Reshaping a minibinder against a protein adenylyltransferase

The target is a protein adenylyltransferase from Methanomicrobiales, and the sequence used here may be a single domain of it.

Target sequence: MPISPTKHMQDTAGILDQLRGMRHELEEQYHVKRIGIFGSYAKKAQTDESDLDLVVEFSRPIGMLAFVHLKDLLSQKFNLRIDLVTPDGLHPLIRDRVMHEVVYA

The binder is a helical minibinder of 74 residues, starting from: PSKPLRELKAFIKAAIDTVSEMVYANAPGRDEIYDDFIKKLDEAESVGDIVALIAEVNAVFYAYQAEMWRKFNQ

Here is the predicted structure of the unmutated complex.
Amino acid sequence: MPISPTKHMQDTAGILDQLRGMRHELEEQYHVKRIGIFGSYAKKAQTDESDLDLVVEFSRPIGMLAFVHLKDLLSQKFNLRIDLVTPDGLHPLIRDRVMHEVVYA
Amino acid sequence: PSKPLRELKAFIKAAIDTVSEMVYANAPGRDEIYDDFIKKLDEAESVGDIVALIAEVNAVFYAYQAEMWRKFNQ
Repeated sequence: MPISPTKHMQDTAGILDQLRGMRHELEEQYHVKRIGIFGSYAKKAQTDESDLDLVVEFSRPIGMLAFVHLKDLLSQKFNLRIDLVTPDGLHPLIRDRVMHEVVYA
Repeated sequence: PSKPLRELKAFIKAAIDTVSEMVYANAPGRDEIYDDFIKKLDEAESVGDIVALIAEVNAVFYAYQAEMWRKFNQ
């Protein structure tokens, strides 16, 4: 067996590559139009305790359970706590700032 | 409530919390709608009651998503 993982050594570029690798599943199963990273990971200021902040846009409305399943899928994929929001779910006072910093997969 | 029903209620509570916080956070009337959903979930006595509640939550969630789509595409 290779060396046991002890900490996540994930950076923004690696996460983007993995999201691109999931594009077919995200589009087909969850109707994801696009998905991007914001917050500490977008600024490359993350710590071992940072949530992965993702903004998602859908090509059509999705149900409650599908949204939750998507969040859980991403959490399992990255082994991180996921903050998955839509643009309109962002606080209005920070929305423009967040959307300018987003790095899309 | 039975153990399987209690576990289902806990799962559905977490799902309602998730979408309320991550998508629905800024919707008009959010707190009142959320309180109504939680009350109905607490009062549910069967899986059928919970299925009906899920349908109601989805209807509200779809309506909100459609309204935001109209606002951004007017």

The site on the target includes a helix bearing the hydrophobic residues M64, L65, F67 and V68. A loop from S59 to G63 leads into that helix, and a second stretch, from L84 to P92, offers backbone groups and the acidic D88. The binder meets this surface with helix 1, the loop after it, and helix 3.

All structures and effects on binding described here come from computation, not experiment. Each round makes one or more swaps in the current lead, the best binder so far.

Round 1. What does M68K, in binder helix 3, do?

Result: Predicted binding is reduced. The lysine lies against target D88, as the methionine does, but forms no salt bridge despite the opposite charges. Other contacts shift too, including the loss of one between binder Y62 and target G63, so the cause is uncertain. The starting design remains the current lead.

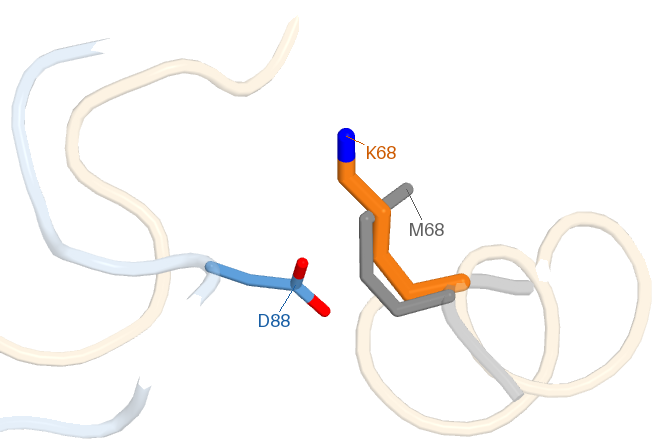
M68K beside target D88, with the old side chain in gray, the new one in orange and the target in blue. Dashes in these pictures mark polar contacts in a single prediction; only those that persist from model to model count as bonds in the text.

Round 2. How does V23T, in helix 1, fare?

Result: It underperforms in silico and is dropped. Valine rests against target F67 and T86, while threonine keeps the F67 contact and meets T86 through a backbone hydrogen bond instead. The two side chains are similar in size, so the cost may come from placing a hydroxyl beside a hydrophobic ring.

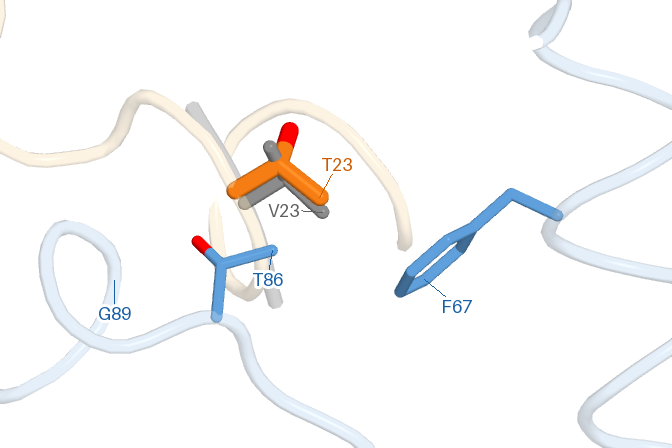
V23T with target F67, T86 and G89.

Round 3. What about V23K at the same position?

Result: Predicted binding is greatly reduced, and valine stays. The variant cannot be placed reliably on the target, so its contacts are unknown. A long, charged side chain plausibly fits poorly where valine meets target F67.

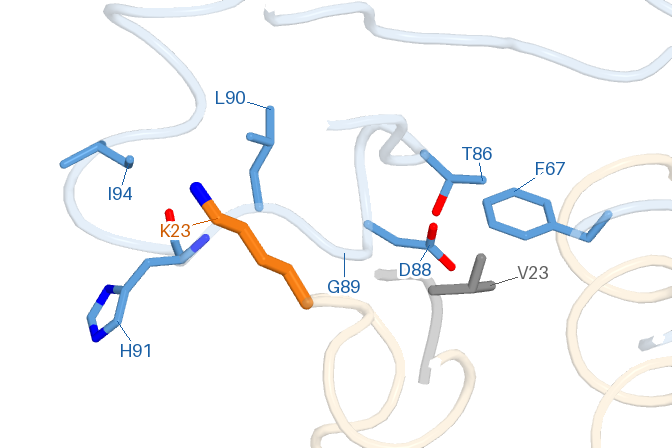
V23K laid onto the earlier design's pose, near target F67, T86, D88 and L90.

Round 4. What happens with Q65Y, in helix 3?

Result: The variant underperforms by a wide margin in silico and is set aside. Glutamine touches target P61 and hydrogen-bonds to the backbone of target I62. Tyrosine keeps P61 and reaches target F58, but the hydrogen bond disappears, and binder F61 loses target M64. New contacts elsewhere apparently fail to make up for these losses.

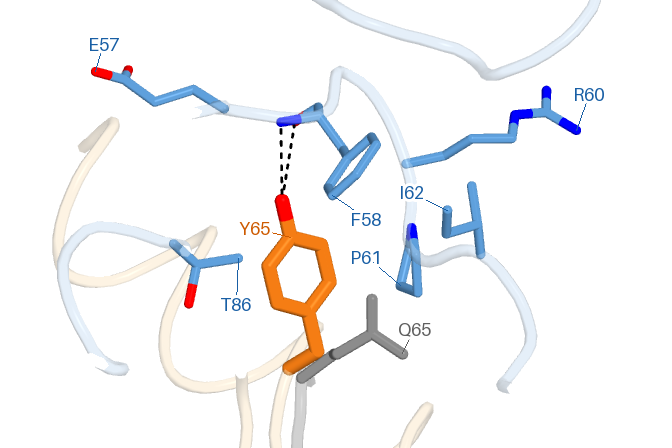
Q65Y with target F58, R60, P61 and I62.

Round 5. How does the helix 1 pair F11Y/A15G compare?

Result: Predicted binding is reduced, and neither swap is kept. Binder F11 and A15 sit against target L65 and M64, respectively, whereas their replacements only graze the target. Looser hydrophobic packing is a likely cause, and glycine can also destabilize a helix, but the two effects cannot be separated.

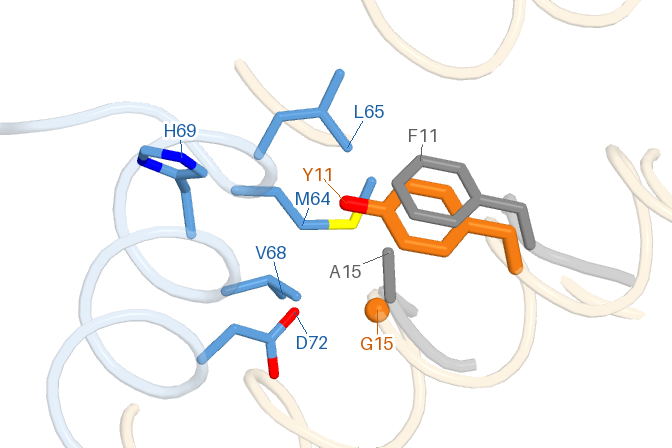
F11Y/A15G with target M64, L65, V68 and D72.

Round 6. What is the effect of F72S, near the end of helix 3?

Result: Predicted binding is essentially unchanged, so the current lead stands. Phenylalanine only brushes target D88, and serine makes no lasting contact. The ring seems to contribute little.

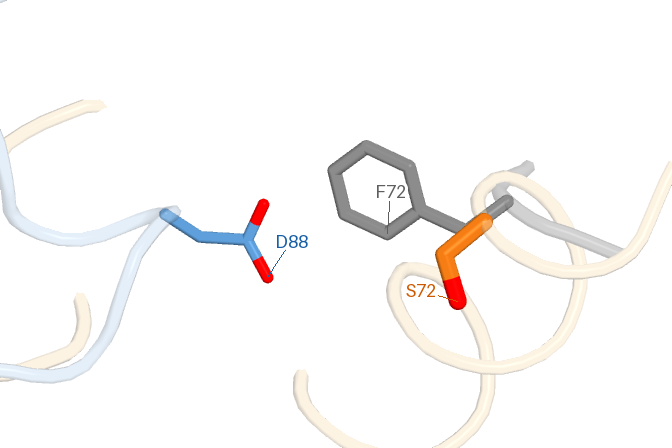
F72S with target D88.

Round 7. What comes of W69M/F72H, both in helix 3?

Result: The pair strongly outperforms the starting design in silico and becomes the current lead. Tryptophan has no stable contact with the target, whereas methionine settles against target F58, R60 and P61. Histidine turns a glancing contact with target D88 into a hydrogen bond, while binder M22 loses touch with target K71. A flexible chain may follow the target loop better than a rigid ring, and a polar group suits D88, but neither swap is tested alone.

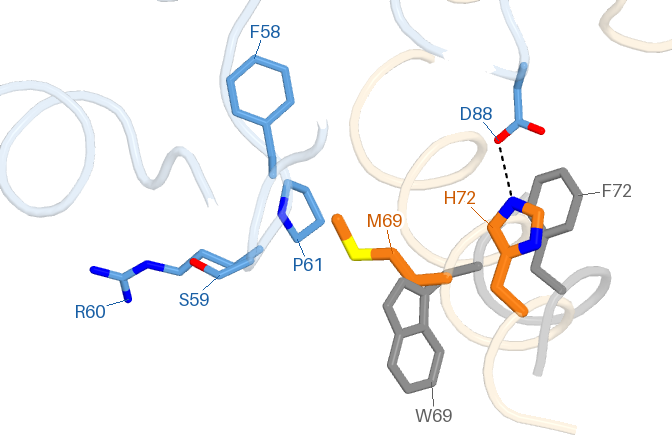
W69M/F72H with target F58, R60, P61 and D88.

Round 8. How does F61M, further back along helix 3, perform?

Result: Predicted binding is improved, and the swap is carried forward. Methionine keeps the ring's contacts with target G63 and M64 but gives up I62. Binder I12 now reaches target M64, and binder Y64 gains a hydrogen bond to the backbone of target D88, although binder V23 and M69 lose target T86 and F58, respectively. The slimmer side chain may let both helices seat more comfortably.

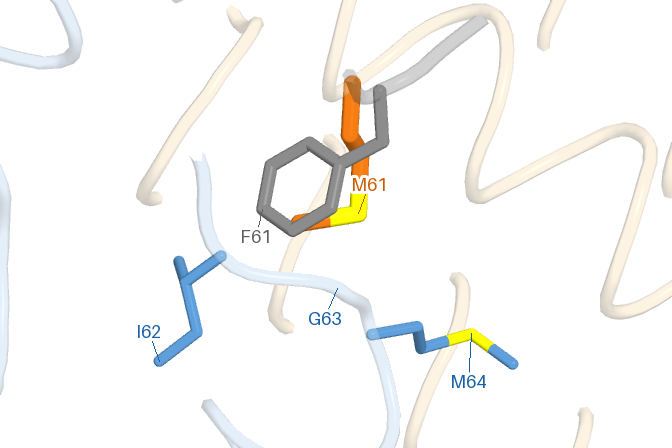
F61M with target I62, G63 and M64.

Round 9. What does I54L/N58Q do in helix 3?

Result: Predicted binding is sharply reduced, and the pair is discarded. In the current lead, binder I54 lies against target M64 and L65, and binder N58 hydrogen-bonds to the backbone of that methionine. The variant has no dependable modelled position. Both swaps preserve chemical character, which suggests that shape or reach matters at one or both positions.

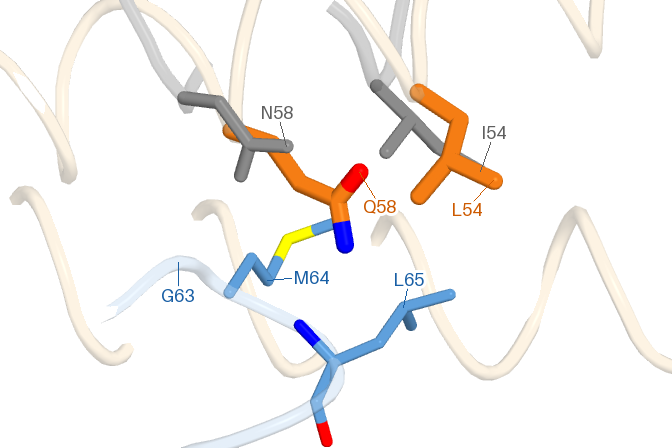
I54L/N58Q laid onto the earlier design's pose, with target G63, M64 and L65.

Round 10. And N58F on its own?

Result: It underperforms heavily in silico, so asparagine is retained. Again the bound arrangement is too uncertain to read. A phenylalanine side chain cannot hydrogen-bond to the backbone of target M64, and its bulk may also crowd the start of the target helix.

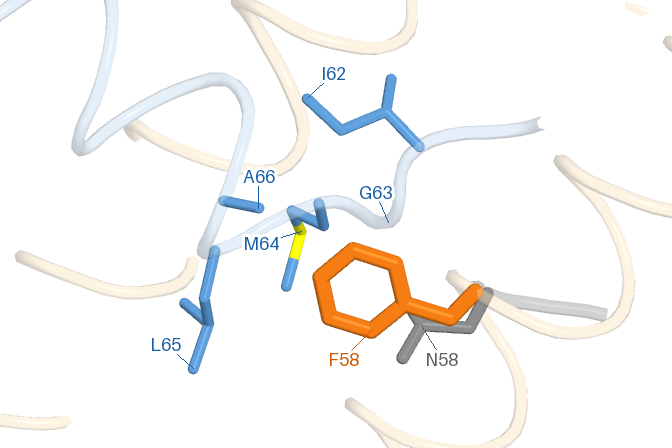
N58F laid onto the earlier design's pose, with target I62 through A66.

Round 11. What follows from M22A, in helix 1?

Result: This variant outperforms the current lead in silico and replaces it. Like methionine, alanine touches target F67 and V85 and makes backbone hydrogen bonds with target T86. Those contacts evidently need no long side chain, but since they are the same in both designs, they do not explain the gain.

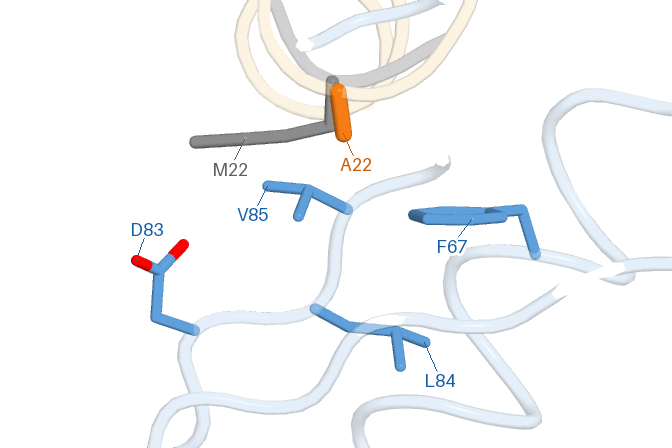
M22A with target F67, D83, L84 and V85.

Round 12. How does I16Y/Q65D, spanning helices 1 and 3, turn out?

Result: Predicted binding is greatly reduced, and both swaps are dropped. Binder position 16 contacts target M64 with either residue. Aspartate still touches target P61 but lacks glutamine's hydrogen bond to the I62 backbone, and binder A22 and Y64 each lose a hydrogen bond too. The I62 bond also vanishes in round 4, which points to its importance, though I16Y may share the blame.

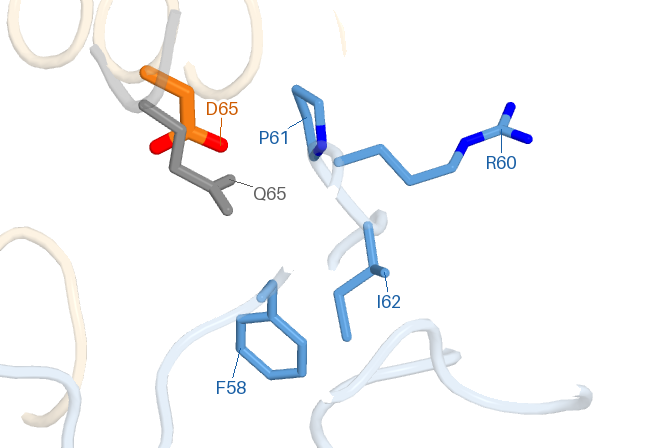
Q65D with target F58, R60, P61 and I62.

Round 13. What does A22N do in helix 1?

Result: The two designs perform about equally in silico, and alanine stays. Asparagine preserves the contacts with target F67, V85 and T86 and adds one with L84. This fits a position that works largely through its backbone, with both shorter residues faring better than methionine.

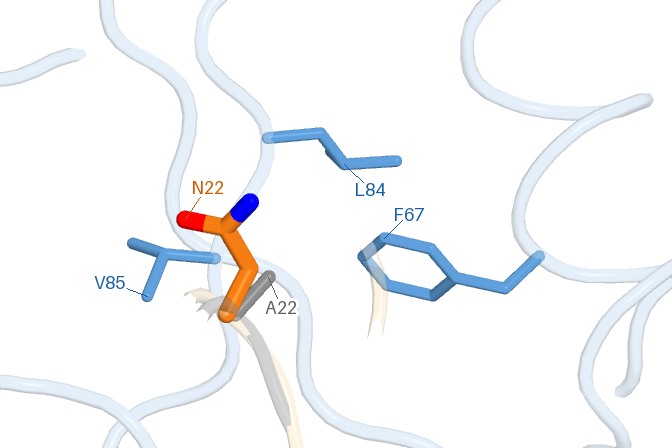
A22N with target F67, L84 and V85.

Round 14. How does H72R, in helix 3, compare?

Result: Predicted binding is about unchanged, and histidine is kept. The hydrogen bond with target D88 becomes a salt bridge. The charged pair may add little because water competes for it at the edge of the interface.

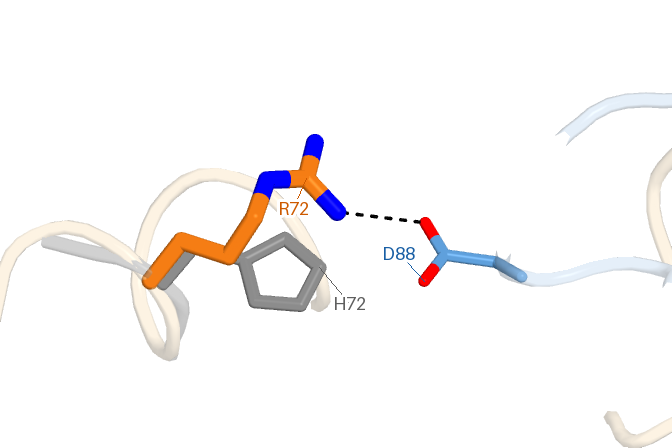
H72R with target D88.

Round 15. What is the effect of E21I, in helix 1?

Result: It comes out level with the current lead in silico and is not adopted. Glutamate and isoleucine both merely skim target G89, which probably explains why such different side chains are interchangeable here.

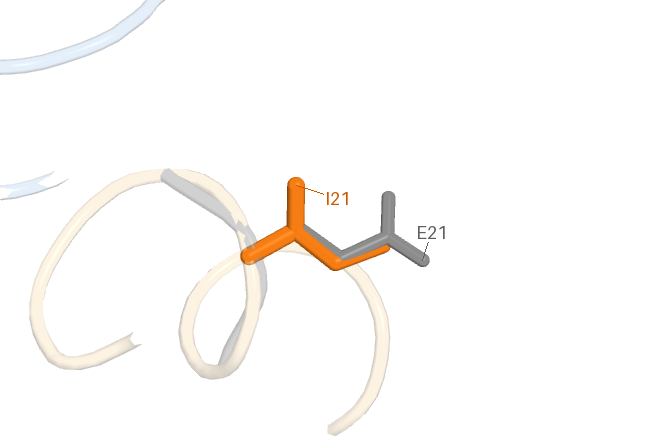
E21I, with no target residue close enough to be drawn.

Round 16. What happens with I12V, also in helix 1?

Result: Predicted binding holds roughly steady, and isoleucine remains. The shorter valine makes only faint contact with target M64, where isoleucine sits firmly, while binder F11 picks up target L65. The two changes may offset each other.

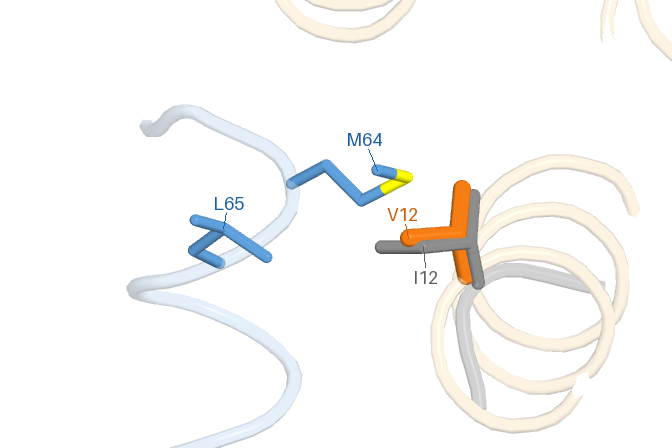
I12V with target M64 and L65.

The best design overall is the one from round 11. It carries M22A/F61M/W69M/F72H, far outperforms the start in silico, and has a confidently predicted interface.

Final sequence: PSKPLRELKAFIKAAIDTVSEAVYANAPGRDEIYDDFIKKLDEAESVGDIVALIAEVNAVMYAYQAEMMRKHNQ

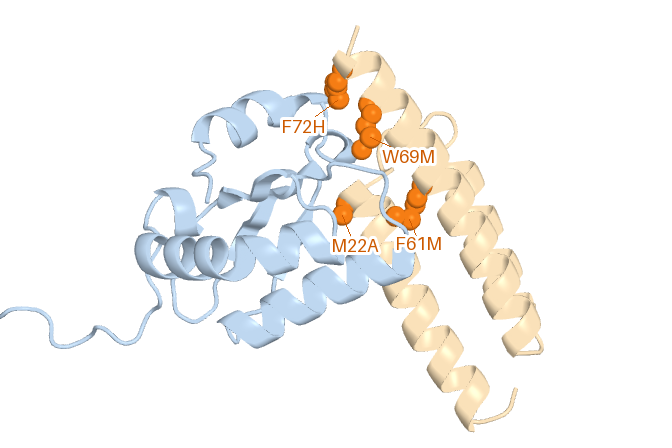
The whole final complex, with the target in pale blue, the binder in pale orange and the side chains that differ from the start as orange spheres.

What does this target want from a binder? The predictions favor a mostly hydrophobic cover for the target helix. Binder I12, A15, I16, V19, I54, V57 and M61 surround target M64, while binder F11, T18, V19, A22 and V23 cover target F67 and V68. On the binder, methionine is preferred to phenylalanine at 61, valine to threonine or lysine at 23, and a short side chain at 22.

They also favor hydrogen bonds to the target backbone: binder N58 to target M64, binder Q65 to target I62, and binder A22 to target T86. Binder N26 and Y64 make similar bonds around target D88, though neither is varied. Near the binder's C-terminus, methionine at 69 together with histidine at 72 is favored, with arginine serving about as well at 72. Binder positions 12 and 21 tolerate the swaps tried.

The predictions argue most strongly against lysine at binder position 23 and aromatic rings in place of the amides at 58 and 65, along with the pairs I54L/N58Q and I16Y/Q65D. V23T, M68K and F11Y/A15G are also disfavored. Placing a positive charge beside target D88 brings no predicted gain at either position tried.